Biochemist: The target is an ATP-binding protein from Streptomyces, possibly a single domain of it: MDESSGDRGLGRPGAAPALETSLTLDGDGSRIAQARHLAAAFLTKVKAECGTPVAADTVQIVQLIVSELVTNARKYAPGPALLRLRTTGPVLRVELWDSNPVLPAAEAPDPSRIRRHGLEIVAALARAITVEQTSVGKRITADVTLATA

The starting nanobody, numbered sequentially rather than by an antibody scheme, is: DVQLVESGGGLVQPGGSLRLSCAASGFTFSSYPMGWFRQAPGKEREFIGAINDDGKVIYYAVSEKGRFTISRDNSKNTLYLQMNSLRPEDTAVYYCAAWSSHEVSADENGVAYWGQGTLVTVSS

Predicted starting complex, target first:
């Protein structure tokens, strides 16, 4: 991370306040409800602590993005995963790390459908999606605009 | 005739930055997923990343570790690769690639069109 932006809790001058929360996704199928509740609670904190206006339909959009990312991980990347939400103000970053480093590729029936790898709904709702391989899996990042002023 | 023409390569010092461009012609650029590969001397061609047709979904291979950014401008029929914090290990010929309008693969087997390549050399 950029030294000037993200050193929360260590008192670095000039850094914008950062809020973040996370949820480990390692159980069977009931974590989607928890992830949606986490998203709503987090956005309530963002309104209260950062003063960022967050409309009710933005909360619903973020909850839907979170549901789709968790569903995607269960479908295509069974195993441990981590959901994280972070913001510095005008942009919410929704991140999901999973345990399958394989990008959508390479075999029938649909090895080459990047836009159809379960991310179509997220892409319609988010500003952008980035998928990055890690040594143990993937990180999927969806950016959602929060600032209205 | 389909053409993909890379530019922006050259010699750069470690820690430096380069922006590669790939100008496309001869097909409907906005309907095709695009991407970048590279090939270092004596090595196999390596996937760097891909971007879907409207630019909203971007995939990156682990090898660049967040130093590279892929983007596209469909109004200019141009694909970009921004490379930061360059290292000697990034020395390679960089290739622009286009998949068919309905398929993208992280390996070369699904690539419909290749560019000629542009050389990037990272050396003191």
């Amino acid at each position: 991370m950029d030294e000037s932006s993200g050193d929360r809790g260590l008192g670095r001058p000039g850094a914008a306040p950062a809020l973040e929360t996370s949820l480990t996704l390692d159980g069977d199928g009931s974590r989607i409800a928890q992830a949606r509740h986490l998203a709503a609670a987090f956005l309530t904190k963002v309104k209260a602590e950062c003063g960022t206006p967050v409309a009710a339909d933005t909360v619903q959009i973020v909850q839907l993005i979170v549901s789709e990312l968790v569903t995607n991980a269960r479908k295509y990347a069974p195993g441990p995963a981590l959901l994280r939400l972070r913001t510095t103000g005008p942009v919410l970053r929704v991140e999901l790390w999973d345990s399958n480093p394989v990008l959508p590729a390479a075999e029938a029936p649909d090895p080459s459908r990047i836009r159809r790898h379960g991310l179509e709904i997220v892409a319609a709702l988010a500003r952008a999606i980035t998928v990055e391989q890690t040594s143990v899996g993937k990180r999927i990042t969806a950016d959602v605009t929060l600032a209205t002023a | 005739d389909v053409q993909l023409v890379e530019s922006g390569g050259g010699l750069v010092q470690p820690g430096g930055s380069l922006r590669l461009s790939c100008a496309a012609s001869g097909f409907t650029f906005s309907s095709y997923p695009m991407g970048w590969f590279r090939q270092a001397p004596g090595k196999e061609r390596e996937f760097i990343g891909a971007i879907n047709d409207d630019g909203k979904v971007i995939y990156y291979a682990v090898s660049e570790k967040g130093r590279f950014t892929i983007s596209r401008d469909n109004s200019k029929n141009t694909l970009y690769l921004q490379m930061n914090s360059l290292r000697p290990e990034d020395t390679a010929v960089y290739y622009c690639a286009a998949w068919s309008s309905h398929e993208v693969s992280a390996d070369e087997n699904g690539v419909a069109y290749w560019g000629q390549g542009t050389l990037v050399t990272v050396s003191s």

Structural biologist: However plausible they seem, these structures and binding effects are all predictions, not measurements.

Biochemist: What is your verdict on the binder change Y59W: a help, a hindrance, or neither?

Structural biologist: A predicted hindrance. Y59, in CDR2, rests against the target's L103, P104 and V131. With tryptophan, no reliable binding arrangement emerges, which suggests that the larger ring fits this nonpolar patch poorly.

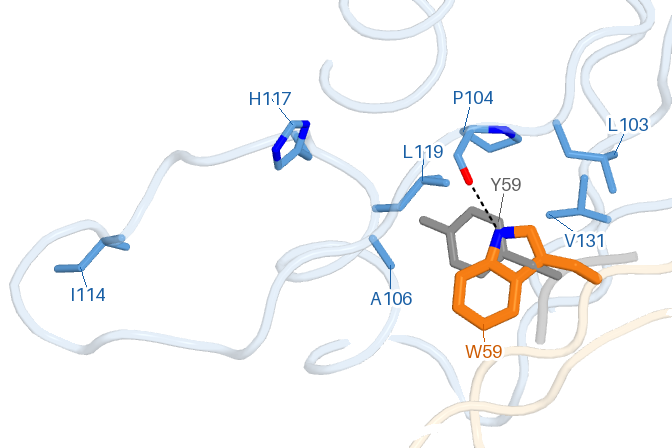
Y59W, with the old side chain gray, the new one orange, and target residues including L103, P104 and V131 blue. The close-ups each come from a single predicted structure, whose polar contacts are dashed; the description keeps to bonds found in a majority of the models.

Biochemist: Would D107I make binding worse or better?

Structural biologist: Worse, by prediction. The binder's D107, in CDR3, has no lasting target contact, yet isoleucine leaves the binder's placement uncertain. The contacts don't explain why.

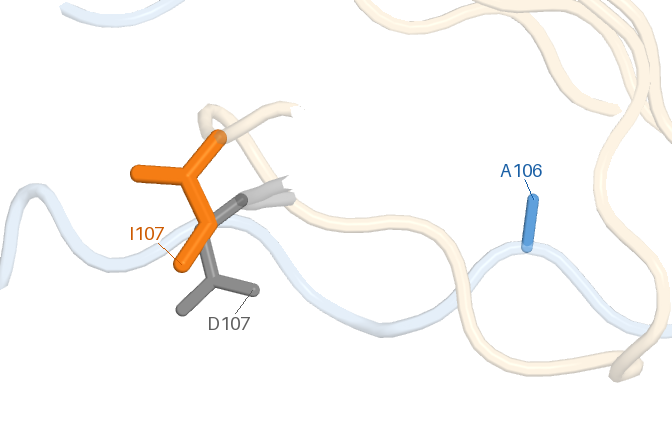
D107I beside the target's A106.

Biochemist: Where does the D53G mutant land relative to the starting design?

Structural biologist: Far above it in predicted binding, so it becomes the working design. Neither residue at this CDR2 position steadily touches the target, but the binder settles differently. Glycine may free the loop, or shedding a negative charge may help.

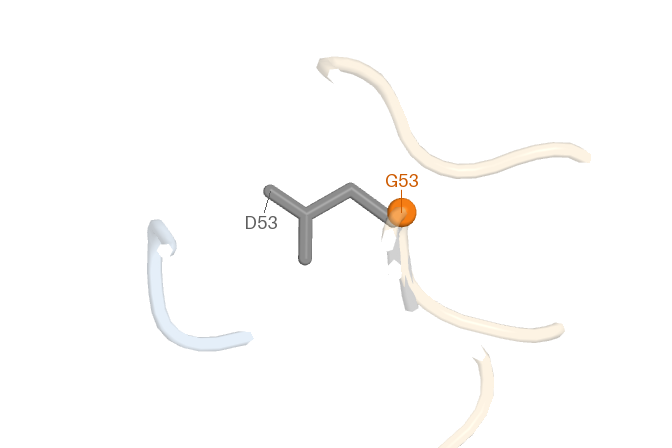
D53G, with the old binder overlaid on the new pose.

Biochemist: Does V57W give the target a stronger partner than the working design?

Structural biologist: No, a weaker one is predicted. V57, in CDR2, leans on the target's I129. Tryptophan also reaches L119, A123 and V131, but the binder's framework F47 loses the target's L103. Extra bulk here may disturb the fit elsewhere.

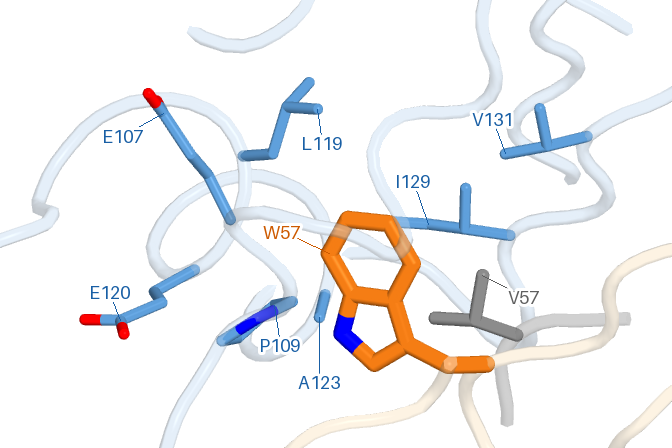
V57W among the target's L119, A123, I129 and V131.

Biochemist: True or false: V57M/V104D/A106S strengthens binding.

Structural biologist: False; predicted binding gets much weaker. Beforehand, V57 meets the target's I129, while CDR3's V104 and A106 graze the target's A106 and L103, respectively. The mutant can't be placed with confidence, and no single change can take the blame.

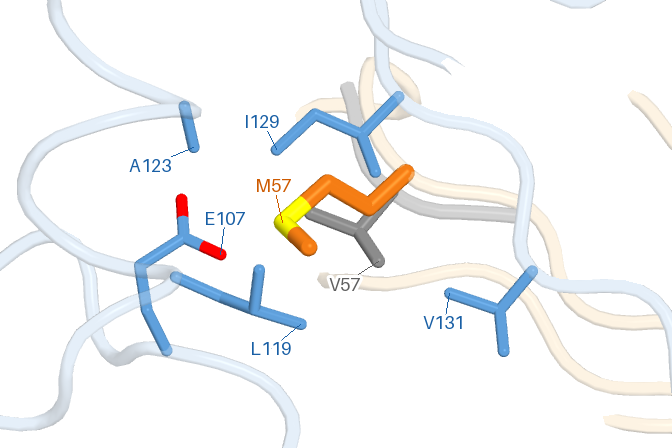
V57M, overlaid on the earlier pose, near the target's L119, A123 and I129.

Biochemist: Consider I58S. Does it raise, lower, or preserve binding?

Structural biologist: It raises predicted binding and joins D53G in the working design. Both residues at this CDR2 position form backbone hydrogen bonds with the target's I129 and V131, as neighboring strands do. Since that pairing persists, a small polar side chain may simply suit the strand's edge better than a greasy one.

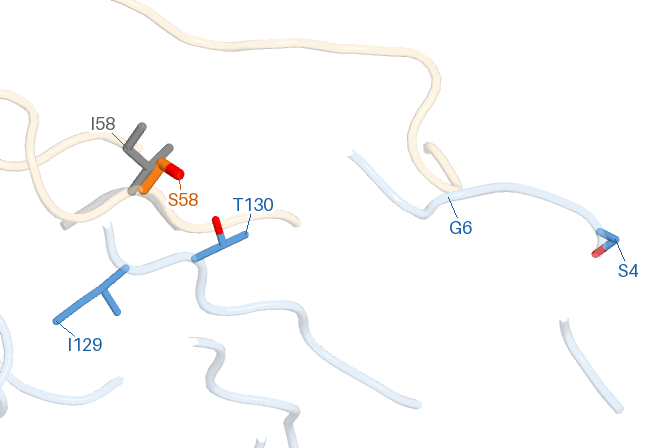
I58S beside the target's I129 and T130.

Biochemist: Is P33I a help, a hindrance, or neither?

Structural biologist: A large hindrance, as modelled. Neither proline nor isoleucine at this CDR1 position keeps contact with the target, so the interface offers no explanation. Proline's rigid ring may support the loop's shape.

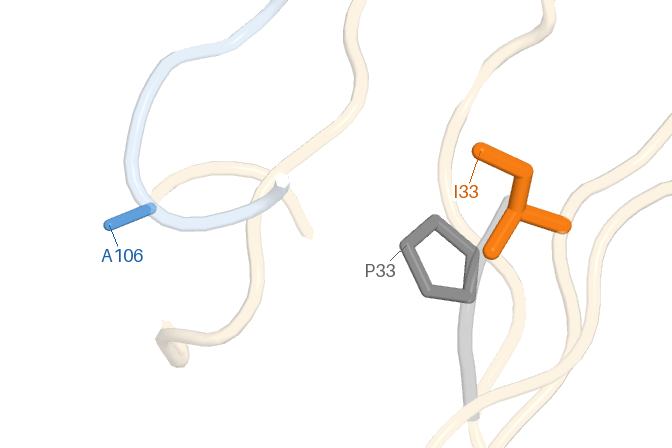
P33I near the target's A106.

Biochemist: Would D54Y/K56E/H102R make this a worse binder or a better one?

Structural biologist: Much worse, by prediction. In CDR2, K56 hydrogen-bonds to the target's backbone at A123 and A126, lies against R127, and pairs backbones with I129. The binder's D54 brushes the target's E107, and CDR3's H102 rests on it. The mutant has no dependable pose. Backbone carbonyls suit lysine better than glutamate, though any of these changes could contribute.

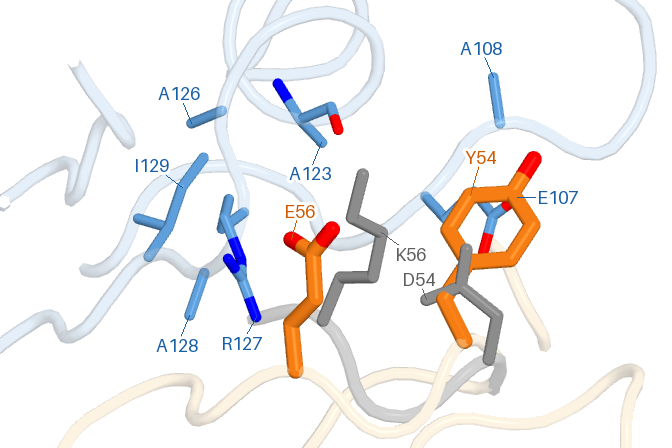
K56E/D54Y, overlaid on the earlier pose, with the target's E107, A123, A126 and R127.

Biochemist: Where does G53R/D54N/S105I land relative to the working design?

Structural biologist: Above it in the predictions, and all three changes carry forward. R53 gains a salt bridge to the target's E107. N54 gives up aspartate's glancing contact with that glutamate, perhaps easing repulsion, while CDR3 position 105 has no steady contact either way. Charge matching is a plausible reason, but no change is isolated.

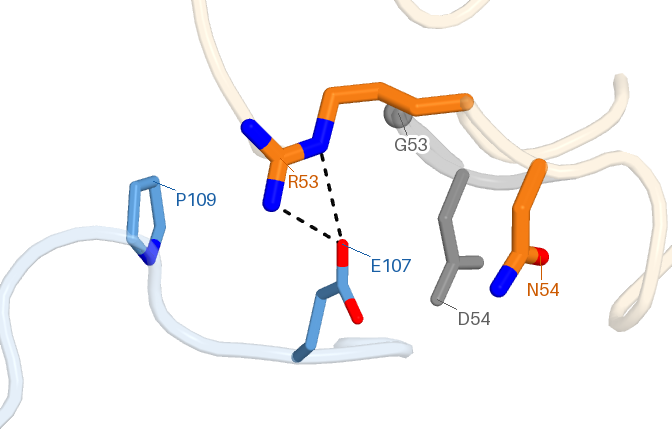
G53R/D54N beside the target's E107 and P109.

Biochemist: Does V57I give the target a stronger partner?

Structural biologist: No, a weaker one, as computed. Valine touches the target's A106 and I129; isoleucine trades A106 for L119 and A123. The binder's N52 also loses A106, and Y59, though now leaning on it, loses its hydrogen bonds to the target's P104 and A106 backbone. Even one extra carbon seems to unsettle that target loop.

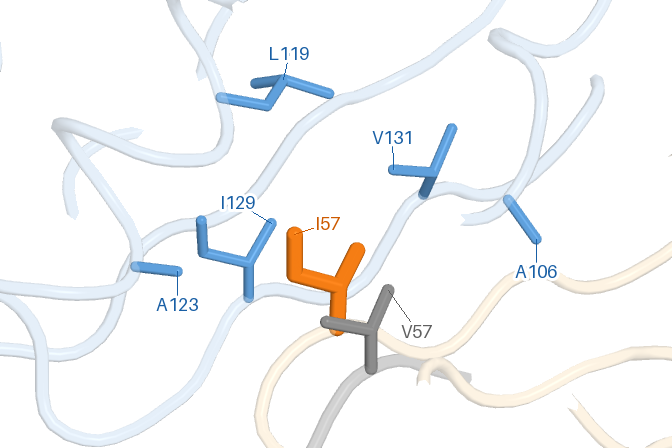
V57I among the target's A106, L119, A123 and I129.

Biochemist: True or false: E103A strengthens binding.

Structural biologist: False; expected binding weakens. CDR3's E103 has no stable contact, and alanine only skims the target's A105 and A106. The binder's P33 and I105 pick up A106, and V62 gains a hydrogen bond to the target's Q133. However, N52 and V57 let go of A106, and Y59 of the target's L103, apparently a poor exchange.

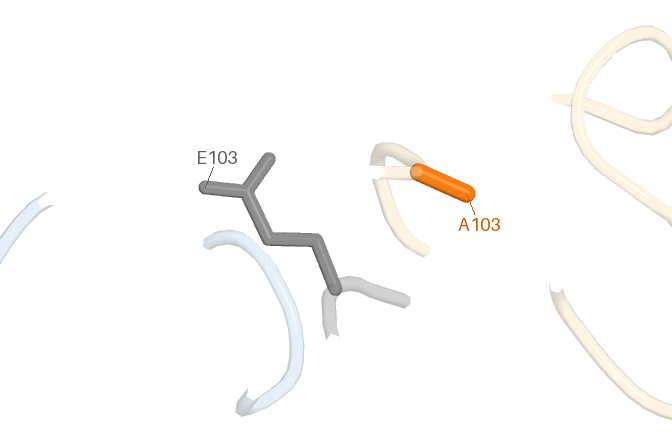
E103A, with the old binder superimposed on the new pose.

Biochemist: Consider P33I/V57I/S58T. Does it raise, lower, or preserve binding?

Structural biologist: It lowers predicted binding. I33 gains contact with the target's A106, I57 swaps A106 for A123 while keeping I129, and T58 retains the backbone pairing. The binder's N52 loses A106, as with V57I alone, though the effects can't be separated here.

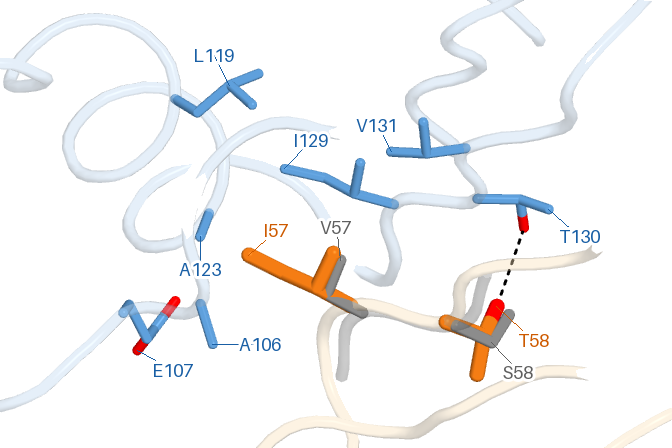
V57I/S58T with the target's A106, A123, I129 and V131.

Biochemist: Your verdict on K56E/S58F/E103Y: a help, a hindrance, or neither?

Structural biologist: A severe predicted hindrance. K56 and S58 ordinarily pair with the target's strand, while the binder's E103 makes no regular contact. No convincing complex emerges for the mutant. Charge reversal at 56 and bulk at 58 are both suspects.

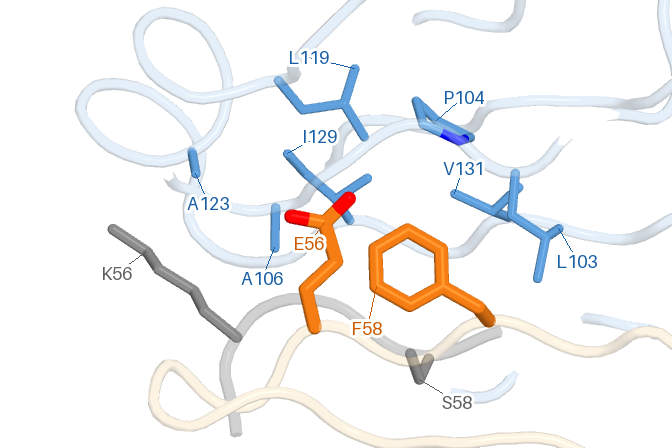
K56E/S58F, overlaid on the earlier pose, with the target's A123, I129 and V131.

Biochemist: Would R53T/K56E/S58T make binding worse or better?

Structural biologist: Far worse, as modelled. The strand pairing survives, but T53 lacks the salt bridge to the target's E107. E56 still touches the target's A123 but loses the hydrogen bonds to A123 and A126 and the contact with R127. The binder shifts, taking N52 and V57 off the target's A106 and Y59 off its L103. Losing the positive charges probably matters.

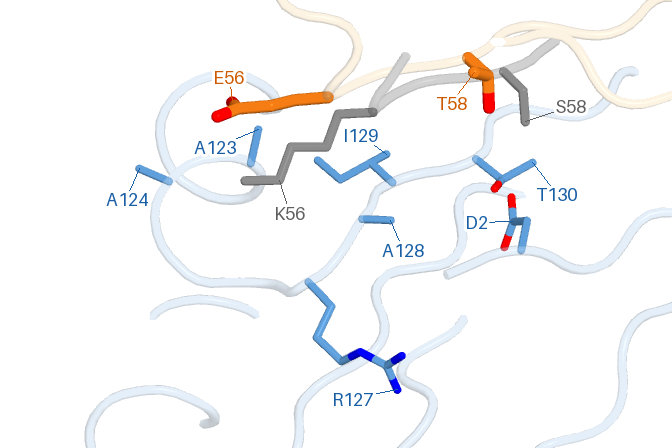
K56E/S58T near the target's A123, R127 and I129.

Biochemist: Where does P33I land when made alone on the present working design?

Structural biologist: Below it in predicted binding. Unlike proline, isoleucine just reaches the target's E107. CDR3's E103 and I105 gain backbone hydrogen bonds with the target's A105 and L103, respectively, and its V104 meets the target's V102. Yet the binder's N52 loses the target's A106, so added contacts need not mean a better fit.

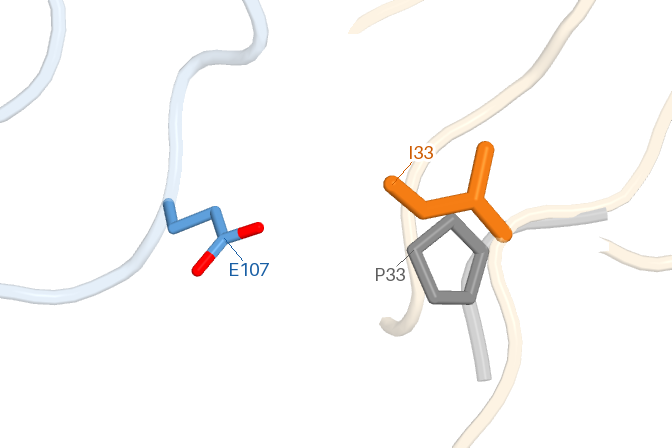
P33I beside the target's E107.

Biochemist: Does R53G/V57I/V104R offer the target a stronger partner?

Structural biologist: No, a weaker one is expected. G53 forfeits the salt bridge, I57 trades the target's A106 for L119 and A123, and R104 loses valine's faint touch on the target's L103. The binder's N52 contact and Y59 hydrogen bond with the target's A106 also disappear. A looser hold on that loop may be responsible.

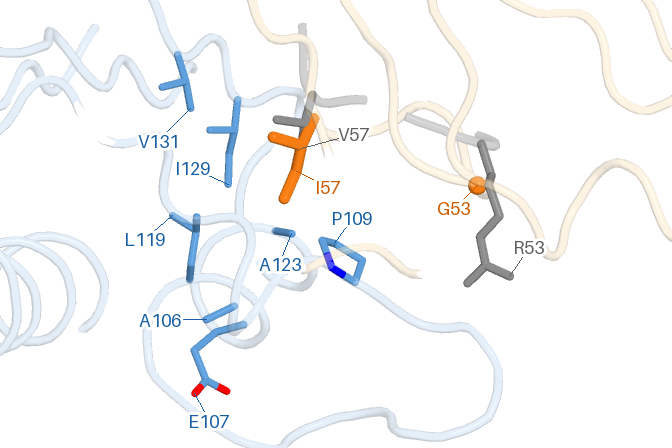
V57I/R53G with the target's A106, E107, L119 and A123.

Biochemist: True or false: S58T strengthens binding.

Structural biologist: False; predicted binding is essentially unchanged, so serine stays. Threonine keeps the backbone hydrogen bonds with the target's I129 and V131, suggesting that either small hydroxyl-bearing side chain serves.

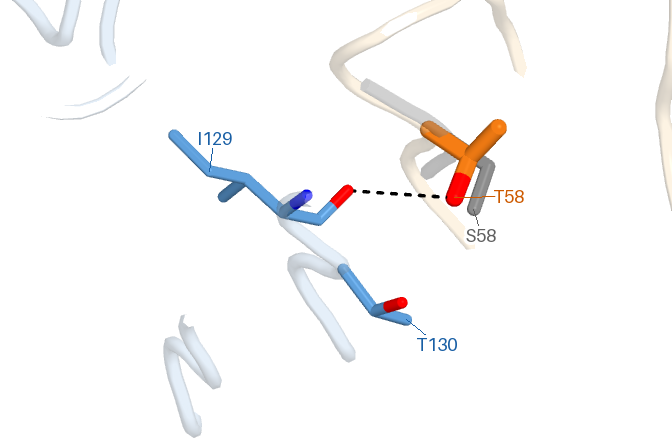
S58T beside the target's I129 and T130.

Biochemist: Which design is best overall?

Structural biologist: The one carrying D53R/D54N/I58S/S105I relative to the start, with a confidently modelled interface and far better predicted binding: DVQLVESGGGLVQPGGSLRLSCAASGFTFSSYPMGWFRQAPGKEREFIGAINRNGKVSYYAVSEKGRFTISRDNSKNTLYLQMNSLRPEDTAVYYCAAWSSHEVIADENGVAYWGQGTLVTVSS

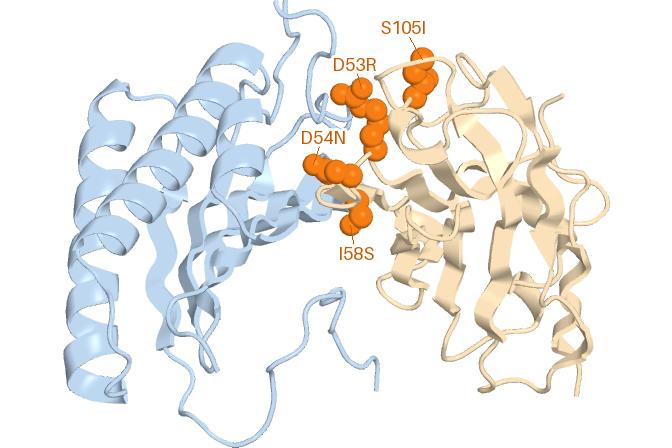
The whole final complex, with the target pale blue, the binder pale orange, and side chains that differ from the start as orange spheres.

Biochemist: What does this target want from a binder?

Structural biologist: The predictions favor an interface carried by CDR2 and the adjoining framework, with the backbones of binder positions 56, 58 and 60 paired along the target's strand at I129, V131 and Q133.

On the binder, they favor valine at 57, serine or threonine at 58, and tyrosine at 59, which combines nonpolar packing with hydrogen bonds to the target's loop. They also point to lysine at 56 for the target's backbone at A123 and A126, and to arginine at 53, beside a neutral 54, for its E107, although those preferences rest on combined changes.

Supporting contacts come from the binder's F47 on the target's L103, N52 on A106, Y60 on T130 and E132, and V62 on Q133 and T134. The binder's E64 sits near the like-charged target E132, a possible liability. None of these positions is varied, so their ideal side chains remain unknown.

The predictions argue against acidic residues at binder positions 53 and probably 56, larger side chains at 57 or 59, and new contacts bought by loosening CDR2's hold on the target's loop from L103 to E107. They also favor keeping the binder's P33, E103 and D107, even though none steadily touches the target.